Q: A methionine on the target lies at the heart of this site, with side chains from two binder helices resting against it. The target is a bacterial four helix bundle protein, and the binder is a 70-residue minibinder.

Target sequence: MALVESIYQCTNTFPSEEKFGLLSQMRRCAVSIPSNIAEGAAKSSAADYSRFLTIAIGSLSELDTQLELSKRLQFLNDAAFESLDSQLGSISRMLIGLRRSIRSKA

Starting design: SAEEELREAIIAQGEKLLLAMHEAKPERELRKELRKLKRLADRLGDPSFFGFFRAAKVVFERYMAKRRAQ

Structure prediction before any mutation:
């Protein structure tokens, strides 16, 4: 299941009062990540790519915080949290490594 | 452990794919790298890493759409 789909599915069970707060923020972050990576990858300069990767990494960090909050508020069970958290961590490590590689070549 | 090494290999393969996209490698080569990523994720069998592969596929598809529009 793609990250965006997973976030939409897990937030469908959130209390309706979070519709305009936590749920909305999580979904925006989830969509932003692949969009910024793809936008950056299509750019001709390493500096532009690095900038878009930095934006995507920031969205990952924000989403990770929102997932932890969702777990603490019991909107998200432990198994769903662990699966999503592992996925975000792996993507974050990939982007950080890529950004480092691009910067060392610039 | 073997699982930790495989997880590291999956992340490194994702990096390789994203770098190849930036280098504007031929579509055939990018699809080859994406298939390698899928094989590694399937071998590990961890749902979170299958999710990782699917995230990379979405990025690849969005990238190809942008590239074709040029």
């Amino acid at each position: 299941m793609a990250l965006v789909e997973s976030i939409y599915q897990c937030t469908n069970t959130f209390p309706s009062e979070e519709k305009f707060g936590l749920l909305s923020q999580m979904r925006r972050c989830a969509v932003s990540i692949p969009s910024n990576i793809a936008e950056g990858a299509a750019k001709s300069s390493a500096a532009d790519y690095s900038r878009f990767l930095t934006i995507a990494i920031g969205s990952l960090s924000e989403l990770d915080t929102q997932l932890e909050l969702s777990k603490r508020l019991q909107f998200l069970n432990d198994a769903a949290f662990e699966s999503l958290d592992s996925q975000l961590g792996s993507i974050s490590r990939m982007l950080i490594g890529l950004r480092r590689s691009i910067r060392s070549k610039a | 452990s073997a699982e930790e090494e495989l997880r590291e290999a999956i992340i490194a393969q994702g990096e390789k794919l994203l770098l190849a996209m930036h280098e504007a490698k031929p579509e055939r080569e990018l699809r080859k790298e994406l298939r390698k990523l899928k094989r590694l994720a399937d071998r590990l069998g961890d749902p979170s890493f299958f999710g990782f592969f699917r995230a990379a596929k979405v990025v690849f598809e969005r990238y190809m759409a942008k590239r074709r529009a040029q």

How do they fit together?

A: That methionine is M94. From binder helix 1, I11, E15 and L18 meet it, as does F52 from helix 3. Helix 3 then continues across target P34, I37 and A38 to a salt bridge with target E39. All structures and binding effects here are computed, and would need experiments to confirm them.

Q: Is binding to the target preserved in the R62P variant?

A: No, it's predicted to be reduced. Binder R62, in helix 3, hydrogen bonds to target S35, while the proline variant has no reliable modelled placement. Proline cannot make that bond and lacks the backbone NH a helix uses, so it probably disturbs helix 3. The starting sequence remains the working design.

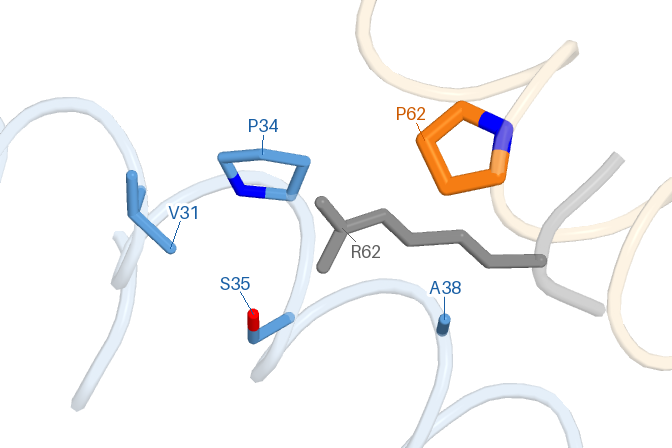
R62P near target P34, S35 and A38, with the old side chain in gray, the new one in orange and target residues in blue. The close-ups each come from a single predicted structure, whose polar contacts are dashed; some don't hold up in repeat predictions, and the text doesn't count them.

Q: I'm worried R54Y might wreck binding. Should I be?

A: No, it's predicted to enhance binding greatly. Arginine and tyrosine at this helix 3 position both lie against target M1 and A2, and binder S48 gains packing against target S86. That small change hardly explains so large a gain, which could come from adding the ring or removing the arginine. R54Y enters the working design.

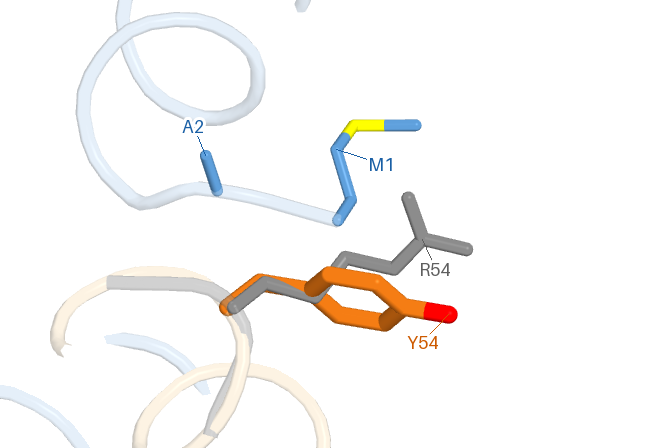
R54Y beside target M1 and A2.

Q: True or false: R62I makes the binder a weaker binder of the target.

A: False, it becomes a stronger binder in the predictions. Arginine touches target P34 and hydrogen bonds to S35. Isoleucine gives up the bond and rests on P34 and A38, while binder V58 loses its contact with P34. A compact hydrophobic side chain seems to suit this nonpolar patch better than a long charged one. R62I is carried forward.

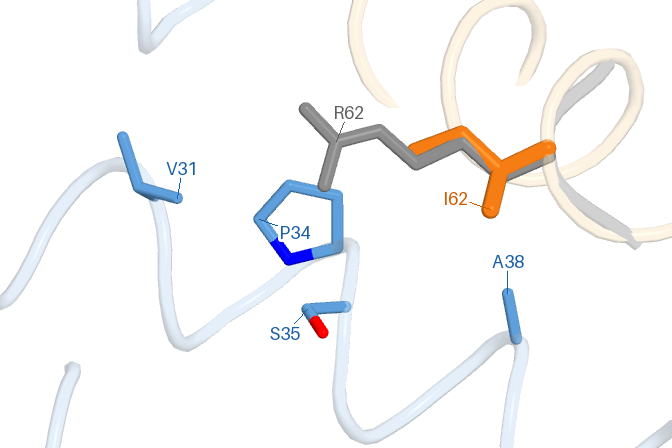
R62I with target P34, S35 and A38.

Q: Does the H22L variant lose affinity for the target?

A: Yes, a great deal of predicted affinity is lost. Binder H22, in helix 1, sits against target A41 and Y49. With leucine, the binding arrangement is too uncertain to describe. Histidine's flat ring or its ability to hydrogen bond may be needed here, and leucine offers neither. H22 stays.

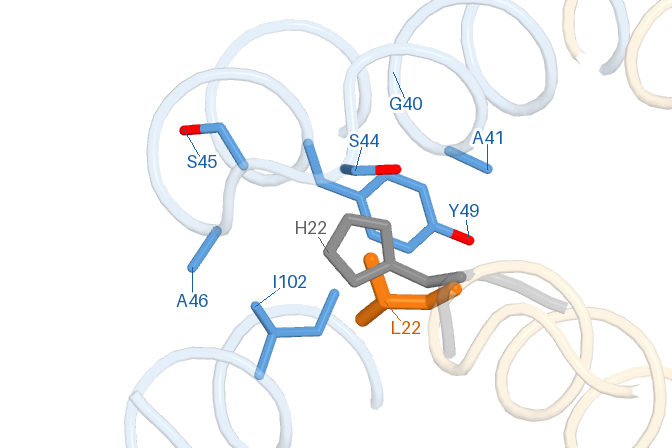
H22L among target A41, S44, A46 and Y49.

Q: Claim: the L19F variant and the working design bind the target about equally. True or false?

A: False; the variant is predicted to bind far worse. Binder L19, in helix 1, touches target L98, and phenylalanine extends to I102 and K105 as well. The added contacts don't explain the loss, though the rigid ring may crowd this spot. The working design keeps leucine.

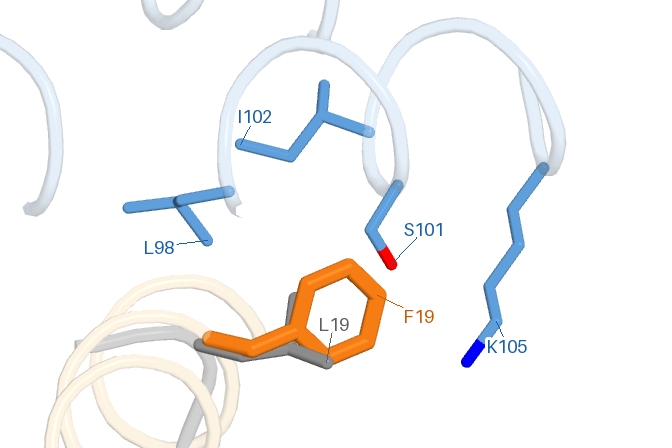
L19F near target L98, I102 and K105.

Q: What's F49Y likely to do to binding?

A: Likely enhance it, according to the predictions. Either ring at this binder helix 3 position lies against target S90, and binder I62 loses its contact with target P34, so the contacts offer no clear cause. The hydroxyl may simply suit the polar surroundings. F49Y joins the working design.

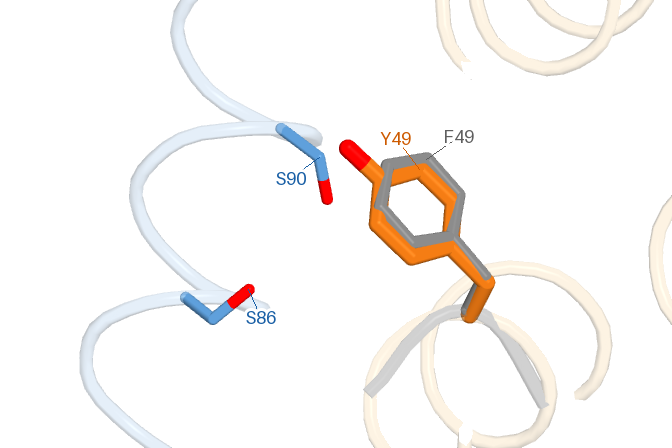
Binder edit F49Y beside target S86 and S90.

Q: Is binding to the target preserved in the A55Y variant?

A: No, predicted binding is sharply reduced. Binder A55, in helix 3, only grazes target A2, L3, Q87 and I91. Tyrosine reaches in against target L3, P34, I37 and I91. These are nonpolar neighbors, so one possible cost is burying a hydroxyl without a hydrogen bond partner. The edit is dropped.

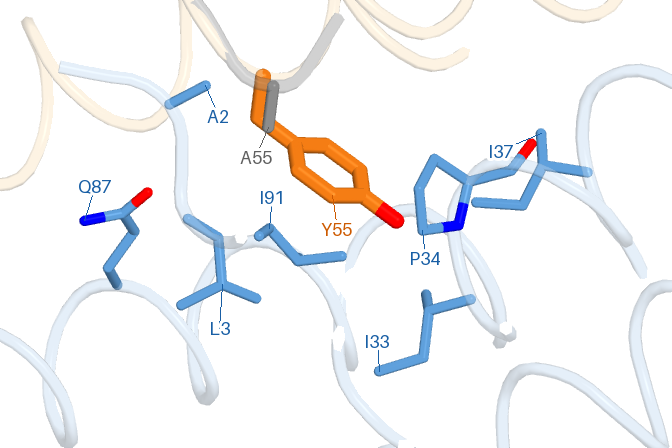
A55Y among target L3, P34, I37 and I91.

Q: I'm worried L18I might wreck binding. Should I be?

A: Yes, binding is predicted to worsen greatly. Binder L18, in helix 1, nestles against target I37, M94 and L98, and its backbone hydrogen bonds to target Y49. The isoleucine variant cannot be placed on the target with confidence. Isoleucine is the same size but branches closer to the backbone, which suggests that shape matters here. L18 is retained.

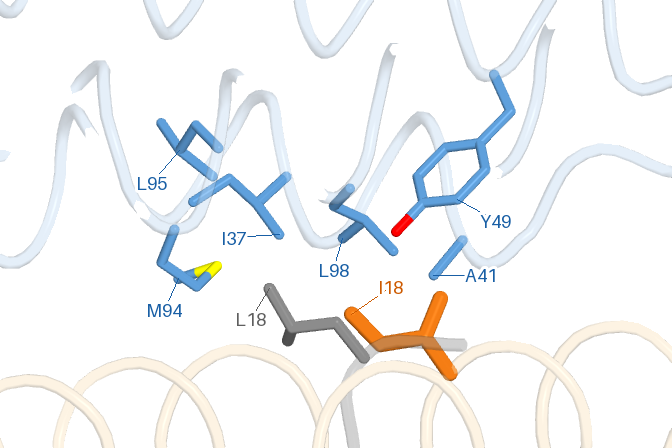
L18I with target I37, Y49, M94 and L98.

Q: True or false: Y54R makes the binder a weaker binder of the target.

A: True, its computed binding becomes much weaker. The restored arginine meets target M1 and A2 just as tyrosine does, so contacts again give no explanation. Perhaps its positive charge is unwelcome near the target's amino terminus. The working design keeps Y54.

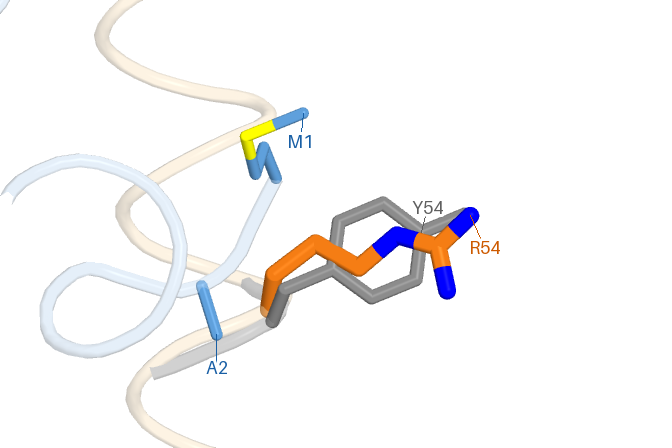
Y54R next to target M1 and A2.

Q: Does the Y54A variant lose affinity for the target?

A: No, predicted affinity is essentially preserved. Alanine still touches target M1 and A2, and binder Y49 gains a hydrogen bond to target R93. Since a methyl group does about as well as the ring, the earlier gain probably came mostly from removing arginine. With no clear advantage for alanine, Y54 stays.

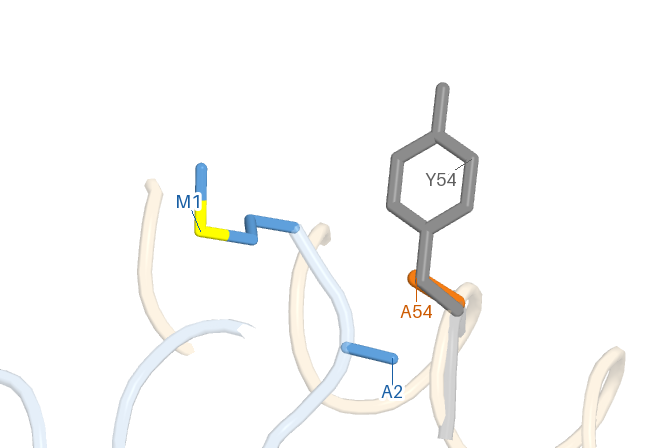
Y54A alongside target M1 and A2.

Q: Claim: the K66R variant and the working design bind the target about equally. True or false?

A: False; the variant is expected to bind worse. Binder K66, in helix 3, lies along target A38, E39 and A42 and forms a salt bridge with E39. Arginine keeps the bridge but leaves both alanines, although binder V58 and I62 regain target P34. Lysine's hydrocarbon stem therefore seems to contribute along with its charge, and K66 remains.

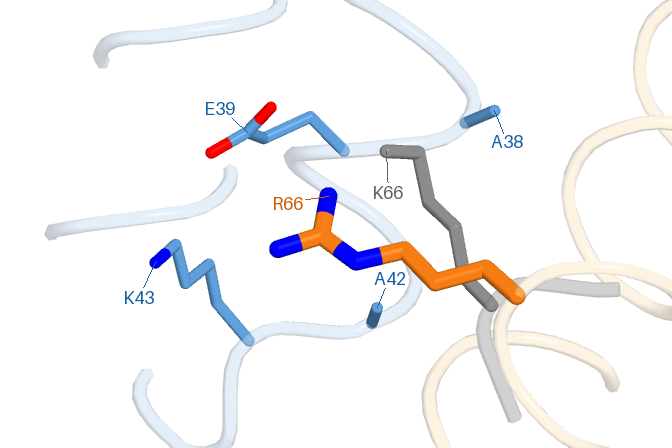
K66R near target A38, E39 and A42.

Q: What's I11Y likely to do to binding?

A: Likely diminish it, and by a large predicted margin. Binder I11, in helix 1, contacts target S90, R93 and M94, whereas tyrosine misses M94. Nearby, binder E8 gains a salt bridge with target R93, binder E15 trades target G97 for L98, and binder L19 reaches target I102. The ring may shift the helix, with the new contacts failing to make up for the lost methionine packing. I11 is kept.

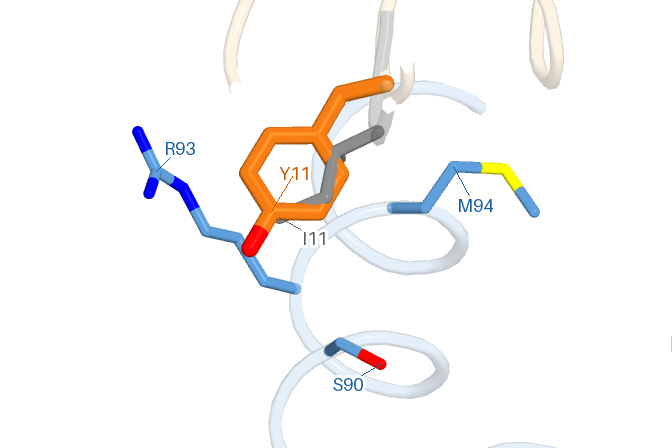
I11Y with target S90, R93 and M94.

Q: Is binding to the target preserved in the E8P variant?

A: Yes, essentially preserved in the predictions. Binder E8, in helix 1, only brushes target R93. Proline makes no lasting target contact, and binder Y49 comes away from target S90. Proline is usually costly in a helix, but this position may be peripheral enough to tolerate it. The working design is unchanged.

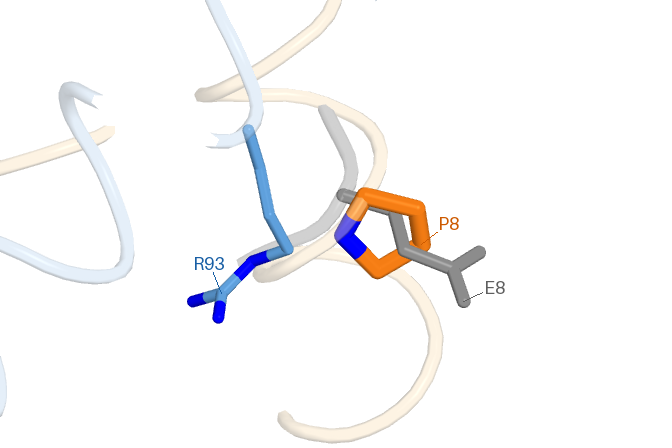
E8P near target R93.

Q: I'm worried A55F might wreck binding. Should I be?

A: No, it's expected to enhance it. Where alanine scarcely reaches the target, phenylalanine settles against target I33, P34, I37, I91 and M94, and binder I62 regains P34. The ring appears to fill a hydrophobic hollow. Tyrosine fares far worse in the same working design, which points to its hydroxyl as the trouble. A55F is carried forward.

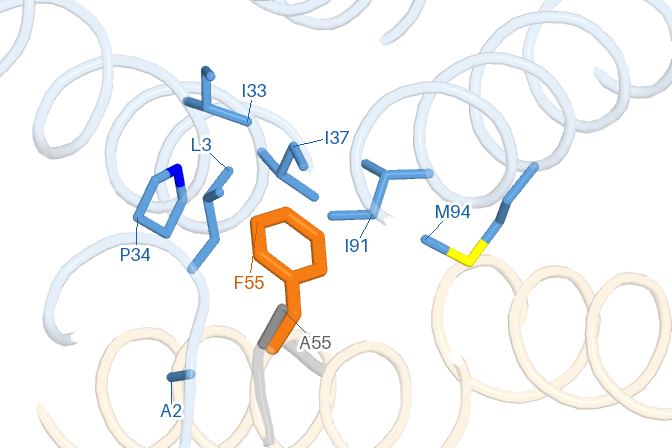
A55F among target I33, P34, I37, I91 and M94.

Q: True or false: I62V makes the binder a weaker binder of the target.

A: False; its modelled binding barely shifts. The shorter valine keeps target A38 but loses P34, and the salt bridge between binder E23 and target K105 disappears. Either branched hydrophobic side chain seems adequate here. I62 stays in the working design.

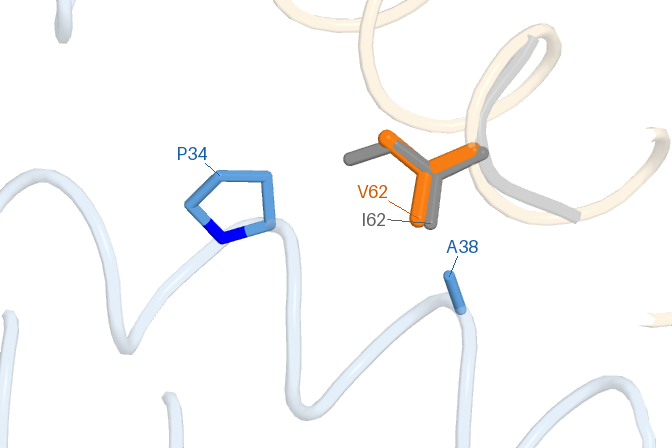
I62V beside target P34 and A38.

Q: Does the S48A variant lose affinity for the target?

A: No, computed affinity is about the same. Binder S48, in helix 3, touches target S86 and Q87 and hydrogen bonds to S86. Alanine keeps the packing without the bond, and binder E23 again loses its bridge to target K105. Those polar links seem to add little, perhaps because water competes for them. S48 is left in place.

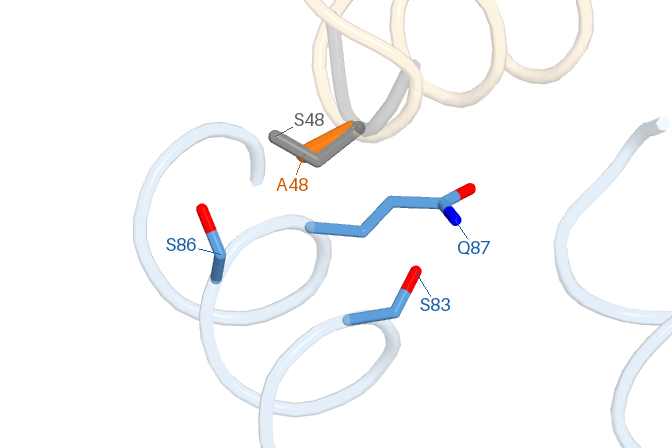
S48A with target S83, S86 and Q87.

Q: Which design comes out best overall?

A: The one carrying F49Y, R54Y, A55F and R62I. It is predicted to bind far better than the starting design, and its interface is modelled with confidence.

Final design: SAEEELREAIIAQGEKLLLAMHEAKPERELRKELRKLKRLADRLGDPSYFGFFYFAKVVFEIYMAKRRAQ

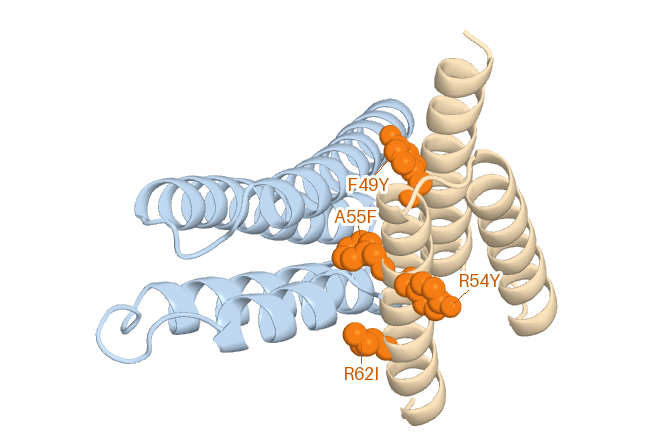
The whole final complex, with the target in pale blue, the binder in pale orange and the side chains changed by F49Y, R54Y, A55F and R62I as orange spheres.

Q: What does this target want from a binder?

A: The predictions favor closely fitted hydrophobic side chains over target P34, I37, I91, M94 and L98. On binder helix 1, that means keeping I11, L18 and L19, with H22 beside target Y49. On helix 3, they favor phenylalanine at 55, isoleucine or valine at 62, tyrosine at 49 and lysine at 66, opposite target E39. Binder F52, V59 and Y63 also line the interface, though no variant tests them. Binder position 54 accepts tyrosine or alanine, and positions 8 and 48 tolerate the edits tried.

The predictions disfavor arginine at binder positions 54, 62 and 66, proline at 62 and tyrosine at 55. In helix 1, they argue against tyrosine at 11, isoleucine at 18, phenylalanine at 19 and leucine at 22. Extra bulk appears to help where there is room for it and its polarity matches the surface it meets.